A proline in a loop of the target, bacterial integration host factor subunit beta, lay against a cluster of nanobody side chains in the starting complex.

Target sequence: MSISKKELIRRIAQRNGQDTKVIETILDDTLEEIYQSLKAGESVNLRNFGTFYIKVYPTSAKFKFNPSQRLRKLFNWSSSYKGDI

Starting nanobody sequence: QVQLQESGGGLVQAGGSLRLSCTTSGFTSNIILVSWFRQAPGEEREFVGAIYTRDDSTYYADSVKGRFTISRDNAKNTFYLQMNSLKTEDTAVYYCAAFGWNLRGSDDLPFGFYWGQGTQVTVSS

Modelled complex:
Amino acid sequence: MSISKKELIRRIAQRNGQDTKVIETILDDTLEEIYQSLKAGESVNLRNFGTFYIKVYPTSAKFKFNPSQRLRKLFNWSSSYKGDI
Amino acid sequence: QVQLQESGGGLVQAGGSLRLSCTTSGFTSNIILVSWFRQAPGEEREFVGAIYTRDDSTYYADSVKGRFTISRDNAKNTFYLQMNSLKTEDTAVYYCAAFGWNLRGSDDLPFGFYWGQGTQVTVSS
């Protein structure tokens, strides 16, 4: 089961009391900036979520996500995170 | 547009040497890696070796280690594959490929791998 971008936007808009069009614009710009950053060889680190980056090998390039310690705690992968999950 | 051109291929006797060149045109600062590949007729493309532009570190396939050396001349935007102690099984079309980032504000430095057209190396016994 997955939720769509539309449903994600609806939930955020409801949480914040905002127009869904406002949330969609911000989300689209966020995703576009992440995309452009990755193309430029920059990593994108989102605190308490994870880091998006591209790893380049001699024969290939791979999209990677390194989960934060908070996300790792969901699976007992991290003993160091002490905040809410 | 990004272009790569290999040169230096030809016919050589087993035990001989060749140096291939890969010249990059129109871009330099966004390239982080140059790799060499080869392909013999009816076979899949094979990795030969690579050089990272940040520190000139090199990596080689086991089949060519100790015989092939990759280097570069930054002033000429050129990468070299020095092939020594050539064997008949080294006969192939040799390709260079470059990986680059899409630098922000540059329309002619697209993200990804770019390939040359290849140069034939034939090693006779």
């Amino acid at each position: 089961m997955s939720i769509s971008k539309k449903e994600l936007i609806r939930r955020i808009a409801q949480r914040n009391g905002q127009d869904t069009k406002v949330i969609e614009t911000i989300l689209d710009d966020t995703l576009e900036e992440i995309y452009q950053s990755l193309k430029a060889g920059e990593s994108v680190n989102l605190r308490n979520f994870g880091t998006f980056y591209i790893k380049v090998y001699p024969t290939s390039a791979k999209f990677k996500f390194n989960p934060s310690q908070r996300l790792r705690k969901l699976f007992n992968w991290s003993s160091s995170y002490k905040g809410d999950i | 547009q990004v272009q790569l051109q290999e040169s230096g291929g030809g016919l050589v006797q087993a035990g001989g040497s060749l140096r291939l060149s890969c010249t990059t045109s129109g871009f330099t600062s966004n390239i982080i890696l140059v790799s060499w590949f080869r392909q013999a007729p009816g076979e899949e493309r094979e990795f030969v070796g690579a050089i990272y532009t940040r520190d000139d570190s090199t990596y080689y396939a086991d089949s060519v280690k100790g015989r092939f050396t990759i280097s570069r001349d930054n002033a000429k935007n050129t990468f070299y594959l020095q092939m020594n102690s050539l064997k008949t099984e080294d006969t192939a079309v040799y390709y260079c490929a470059a990986f680059g980032w899409n630098l922000r504000g540059s329309d002619d430095l697209p993200f990804g791998f770019y390939w040359g057209q290849g140069t034939q190396v034939t090693v006779s016994s």

All structures and outcomes came from computation, and none from experiment. Residues are numbered sequentially along each chain, not by an antibody scheme.

That proline, P58, and its neighbour T59 met the binder's CDR1, CDR2 and framework residues. The binder's CDR3 reached across the target's strand residues I54, V56 and A61 to a helix spanning E33 to A40. Each mutant was built on, and compared with, the best design so far, called the template.

## Mutant 1

The swaps F to Y at position 99 and F to Y at position 111 were together predicted to be strongly affinity-reducing. In the template, these CDR3 rings lay against the target, F99 on V56 and A61, and F111 on K39 and I54. Hydroxyl groups may be costly to bury on such largely nonpolar surfaces, but the mutant gave no reliable pose to confirm this.

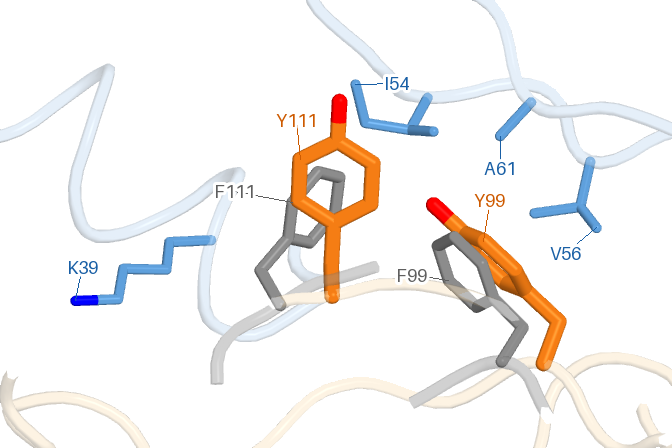
F to Y at positions 99 and 111, with old side chains in gray, new ones in orange, and target K39, I54, V56 and A61 in blue. The close-ups each come from a single predicted structure, whose polar contacts are dashed; some don't hold up in repeat predictions, and the text doesn't count them.

## Mutant 2

Modelling F to I at position 99 with W to K at position 101 suggested poorer binding. The binder's W101, also in CDR3, had covered target A40, G41, I54 and V56. The mutant could not be placed with confidence, though losing both aromatic rings plausibly left this patch poorly covered.

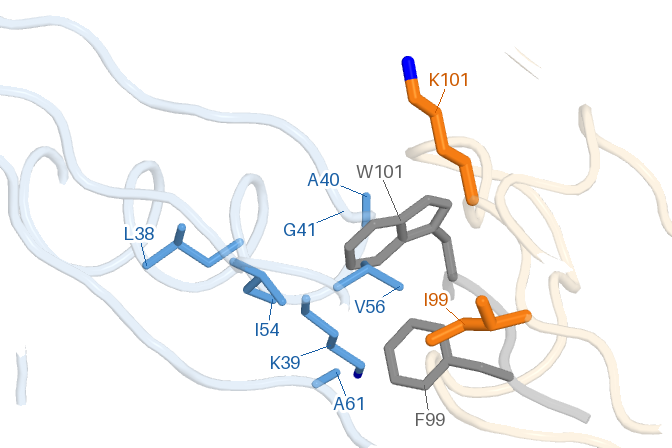
F to I at position 99 and W to K at position 101, near target A40, G41, I54, V56 and A61.

## Mutant 3

With G to I at position 100 and W to R at position 101, predicted affinity worsened. The binder's G100 had made no steady target contact, so loss of the tryptophan's packing was the likelier cause. The mutant's binding geometry remained uncertain.

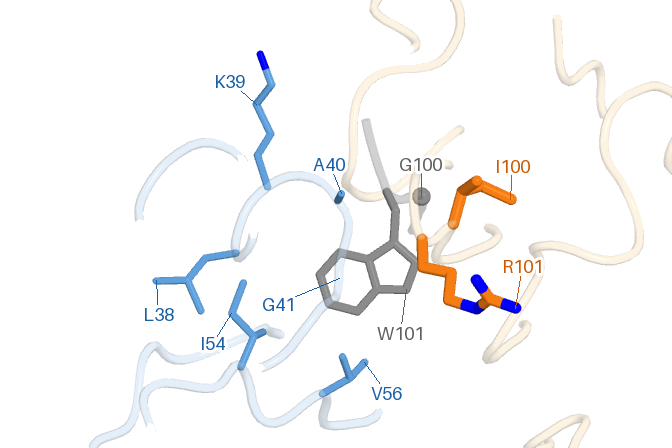
G to I at position 100 and W to R at position 101, near target A40, G41, I54 and V56.

## Mutant 4

Introduced into CDR3, N to G at position 102 improved the predicted affinity. Glycine gave up the asparagine's packing against target K39 but kept the hydrogen bond between their backbones. Further along the binder's loop, the backbones of L103 and G105 gained hydrogen bonds to target K39 and Q36, respectively, and R104 settled against target A40. Glycine's small size and flexibility probably let the loop fit the helix more closely. This mutant became the template.

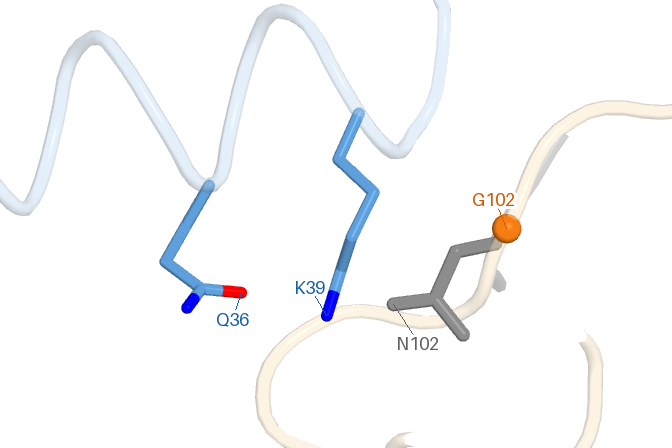
N to G at position 102, beside target Q36 and K39.

## Mutant 5

The mutant carrying F to T at position 99 and L to N at position 103 was predicted to bind far worse. No dependable pose emerged. The binder's L103 had bonded to target K39 through its backbone, which asparagine could in principle retain, so the small, polar threonine facing target V56 and A61 was the more suspect swap.

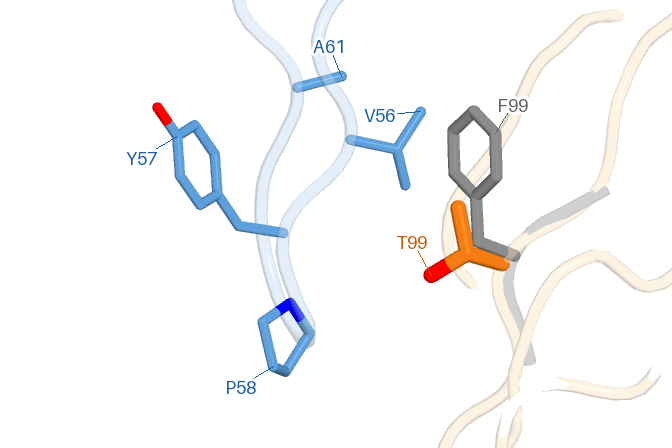
F to T at position 99, near target V56, Y57, P58 and A61.

## Mutant 6

The computed interface for W to Q at position 101 with L to W at position 103 was far worse than the template's. A tryptophan further along CDR3 apparently could not replace the one covering target A40, G41, I54 and V56, although the new contacts could not be established.

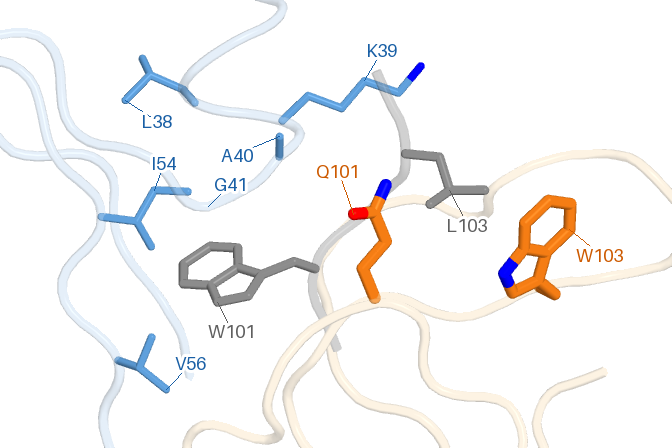
W to Q at position 101 and L to W at position 103, near target K39, A40, G41, I54 and V56.

## Mutant 7

The swap G to E at position 102 was predicted to be affinity-reducing. Glutamate kept the backbone bond to target K39, packed against that lysine and formed a salt bridge with it. However, binder L103 and S106 lost their backbone hydrogen bonds to K39, and binder G105 lost its bond to target Q36. The loop's fit along the helix seemed to be worth more than the added charge pair.

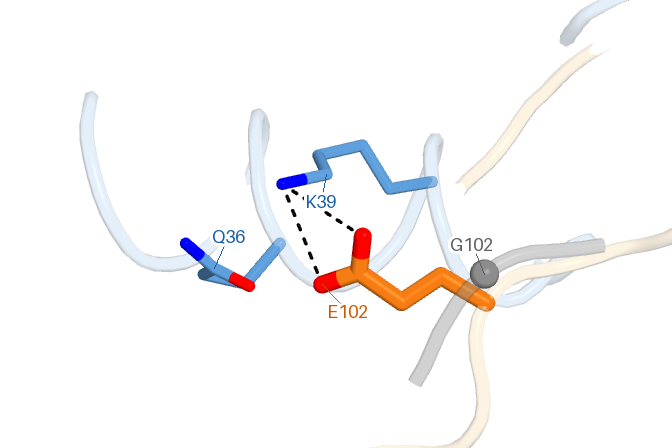
G to E at position 102, beside target Q36 and K39.

## Mutant 8

Modelling A to L at position 50 with Y to W at position 52 suggested much poorer binding. In the template's CDR2, A50 rested on target P58, while Y52 only grazed target V56, Y57 and P58. Both swaps added bulk and may have crowded the target's loop, but the complex was too uncertain to show a clash.

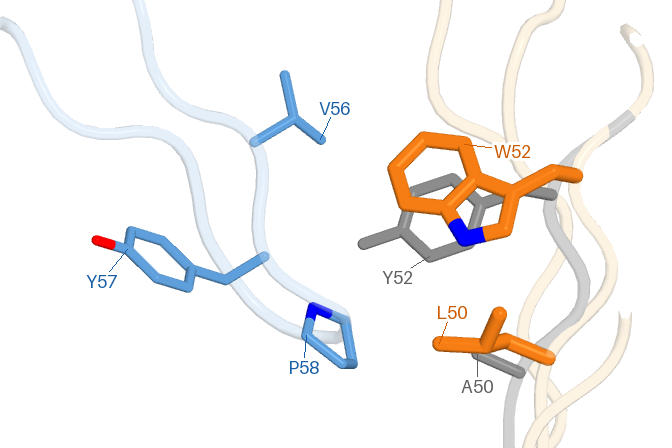
A to L at position 50 and Y to W at position 52, near target V56, Y57 and P58.

## Mutant 9

After G to Q at position 102 and F to V at position 111, expected affinity fell. The mutant had no trustworthy pose. Glutamine may have disturbed the loop as glutamate had, and valine may have been too short to reach target K39 and I54, where the phenylalanine had packed.

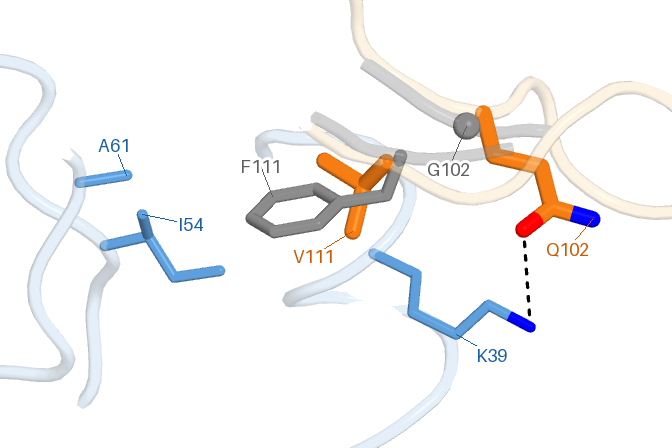
G to Q at position 102 and F to V at position 111, near target K39, I54 and A61.

## Mutant 10

Introduced together, L to V at position 33 and W to R at position 101 severely compromised the predicted affinity. The pair shortened a CDR1 side chain that had touched target P58 and replaced the broad CDR3 ring with a charged group. Without a settled pose, the share of each swap was unclear.

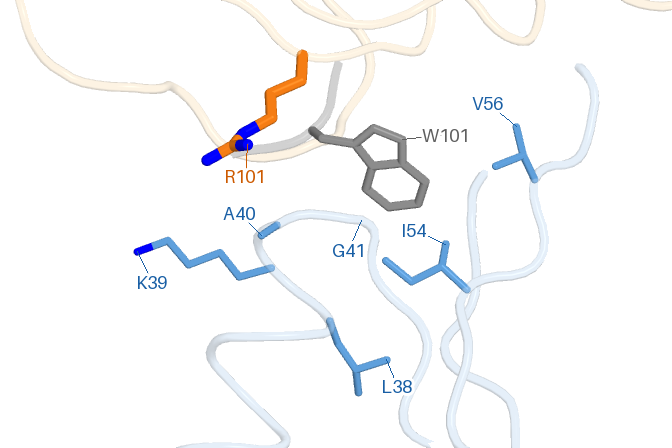
W to R at position 101, near target A40, G41, I54 and V56.

## Mutant 11

The mutant with I to Y at position 32 and G to V at position 100 was predicted to bind better. Tyrosine in CDR1 packed against target V56 as isoleucine had, and valine, like glycine, made no lasting target contact. The contacts therefore did not explain the gain. Both swaps were carried into the new template.

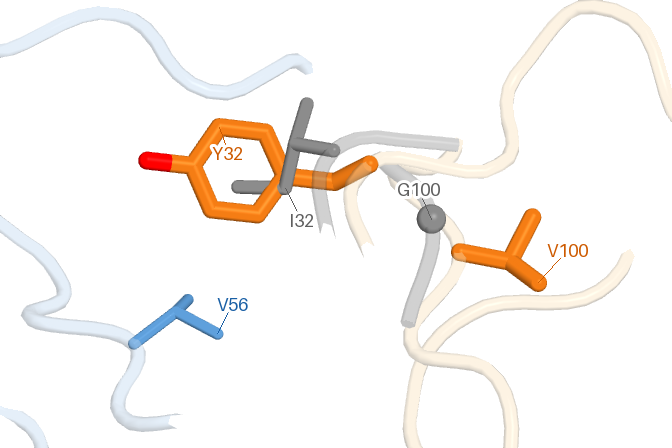
I to Y at position 32 and G to V at position 100, with target V56.

## Mutant 12

For W to R at position 101 with L to S at position 103, the modelled interface fell far below the template's. These positions had supplied packing across the target's nonpolar patch and a backbone bond to its K39. Loss of the tryptophan probably contributed, though the mutant could not be positioned reliably.

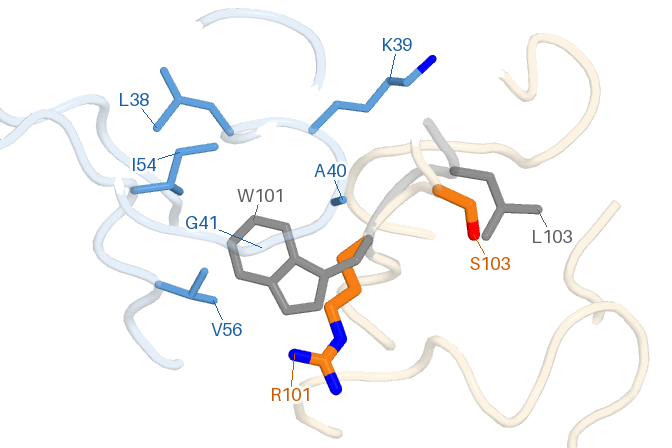
W to R at position 101 and L to S at position 103, near target K39, A40, G41, I54 and V56.

## Mutant 13

The swaps Y to V at position 32 and F to L at position 111 were jointly predicted to be affinity-enhancing. Valine kept the contact with target V56, and leucine stayed on target K39 but no longer reached I54. Meanwhile, binder Y52 regained a hydrogen bond to the backbone of target V56, present in the starting complex. The smaller side chains may have let the binder seat better, but neither was tested alone. This mutant became the template.

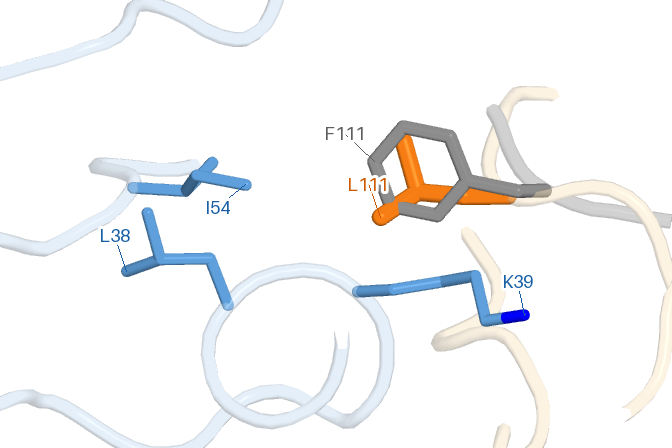
F to L at position 111, beside target L38, K39 and I54.

## Mutant 14

Modelling W to R at position 101 on its own suggested poorer binding. Arginine still lay against target A40 and G41 but lost I54 and V56, and binder L111 came away from target K39. This isolated swap supported the inference that the tryptophan's broad ring mattered for spanning the surface between helix and strand.

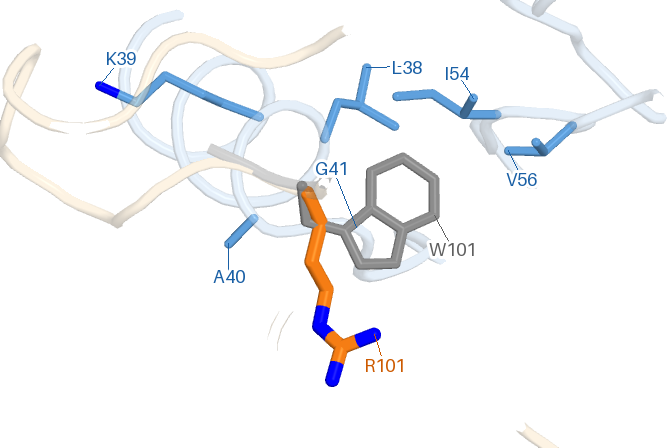
W to R at position 101, with target K39, A40, G41, I54 and V56.

## Mutant 15

With F to R at position 99, predicted affinity dropped sharply. Arginine kept the contacts with target V56 and A61 and added S60. However, binder F113 lost its packing on target T59 and S60, as did binder L111 on target K39. Accommodating a long, charged side chain at this nonpolar spot appeared to unsettle other parts of CDR3.

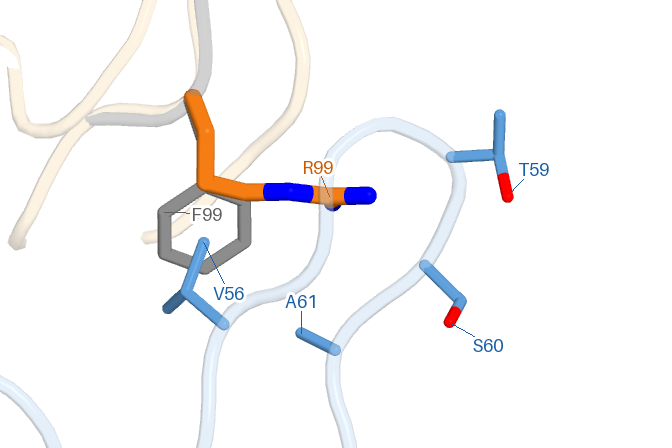
F to R at position 99, near target V56, T59, S60 and A61.

## Mutant 16

Introduced into the template, W to R at position 101 and L to P at position 103 greatly compromised the computed affinity. Arginine again reached only target A40 and G41, while proline preserved the backbone bond to target K39. The contacts did not explain why the loss exceeded that with arginine alone, though proline's rigid ring may have strained the loop.

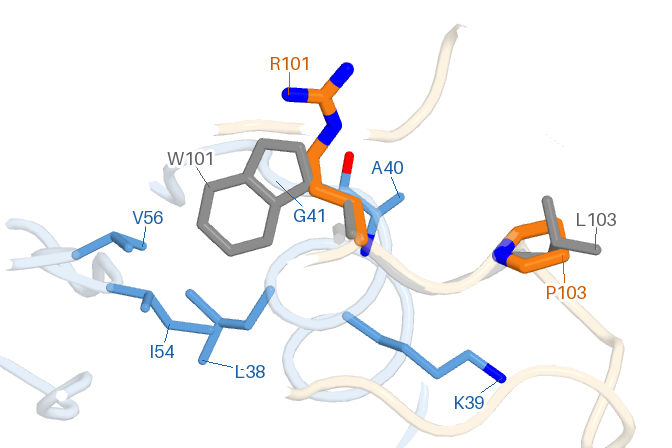
W to R at position 101 and L to P at position 103, near target K39, A40, G41, I54 and V56.

## Mutant 17

The mutant with Y to F at position 52 and W to R at position 101 was predicted to bind far worse. Arginine once more lost target I54 and V56. Phenylalanine packed against target V56, Y57 and P58, and binder Y59 gained contact with P58, but the hydrogen bond to the V56 backbone was gone. Since arginine alone had cost less, the added packing probably did not make up for the missing hydroxyl.

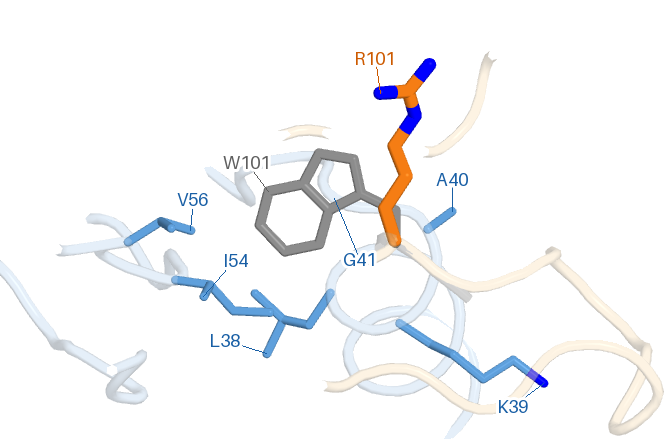
W to R at position 101, beside target A40, G41, I54 and V56.

## Final design

Mutant 13 was the best design overall, with a confidently modelled interface and predicted binding far better than that of the starting nanobody. Its net swaps were I to V at position 32, G to V at position 100, N to G at position 102 and F to L at position 111.

Final sequence: QVQLQESGGGLVQAGGSLRLSCTTSGFTSNIVLVSWFRQAPGEEREFVGAIYTRDDSTYYADSVKGRFTISRDNAKNTFYLQMNSLKTEDTAVYYCAAFVWGLRGSDDLPLGFYWGQGTQVTVSS

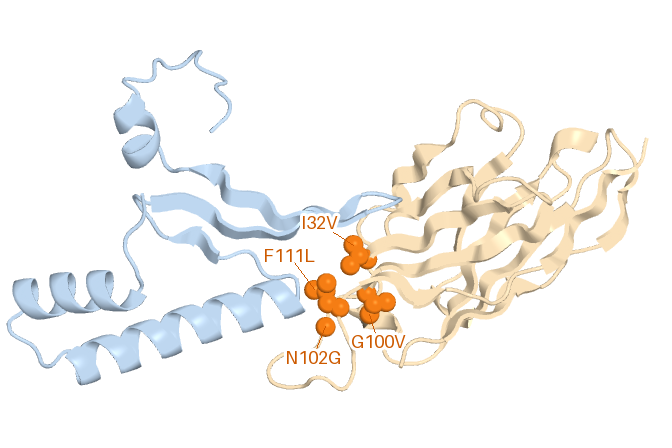
The final complex, with the target in pale blue, the binder in pale orange and side chains that differ from the start as orange spheres.

## What the predictions favored

The predictions favored aromatic side chains on the target's nonpolar patch, with binder F99 on V56 and A61, and binder W101 across A40, G41, I54 and V56. Every mutant that replaced either fared worse, although only arginine was tested alone at each position.

Along the target's helix, they favored glycine at binder position 102, which accompanied a run of backbone hydrogen bonds to target K39 and Q36. In the final model, binder R104 formed salt bridges with target E33 and E42, and binder D107 with target K39, but neither position was varied. Valine at positions 32 and 100 and leucine at 111 suited the best design, with support only from paired swaps.

Around target P58 and T59, the favored binder kept L33, S35, F37, F47 and F113, a small A50, and Y52 bonded to the target's V56 backbone. The predictions argued against enlarging positions 50 and 52 together, putting charged or polar groups at 99 or 101, and adding a side chain at 102 at the expense of the loop's backbone bonds.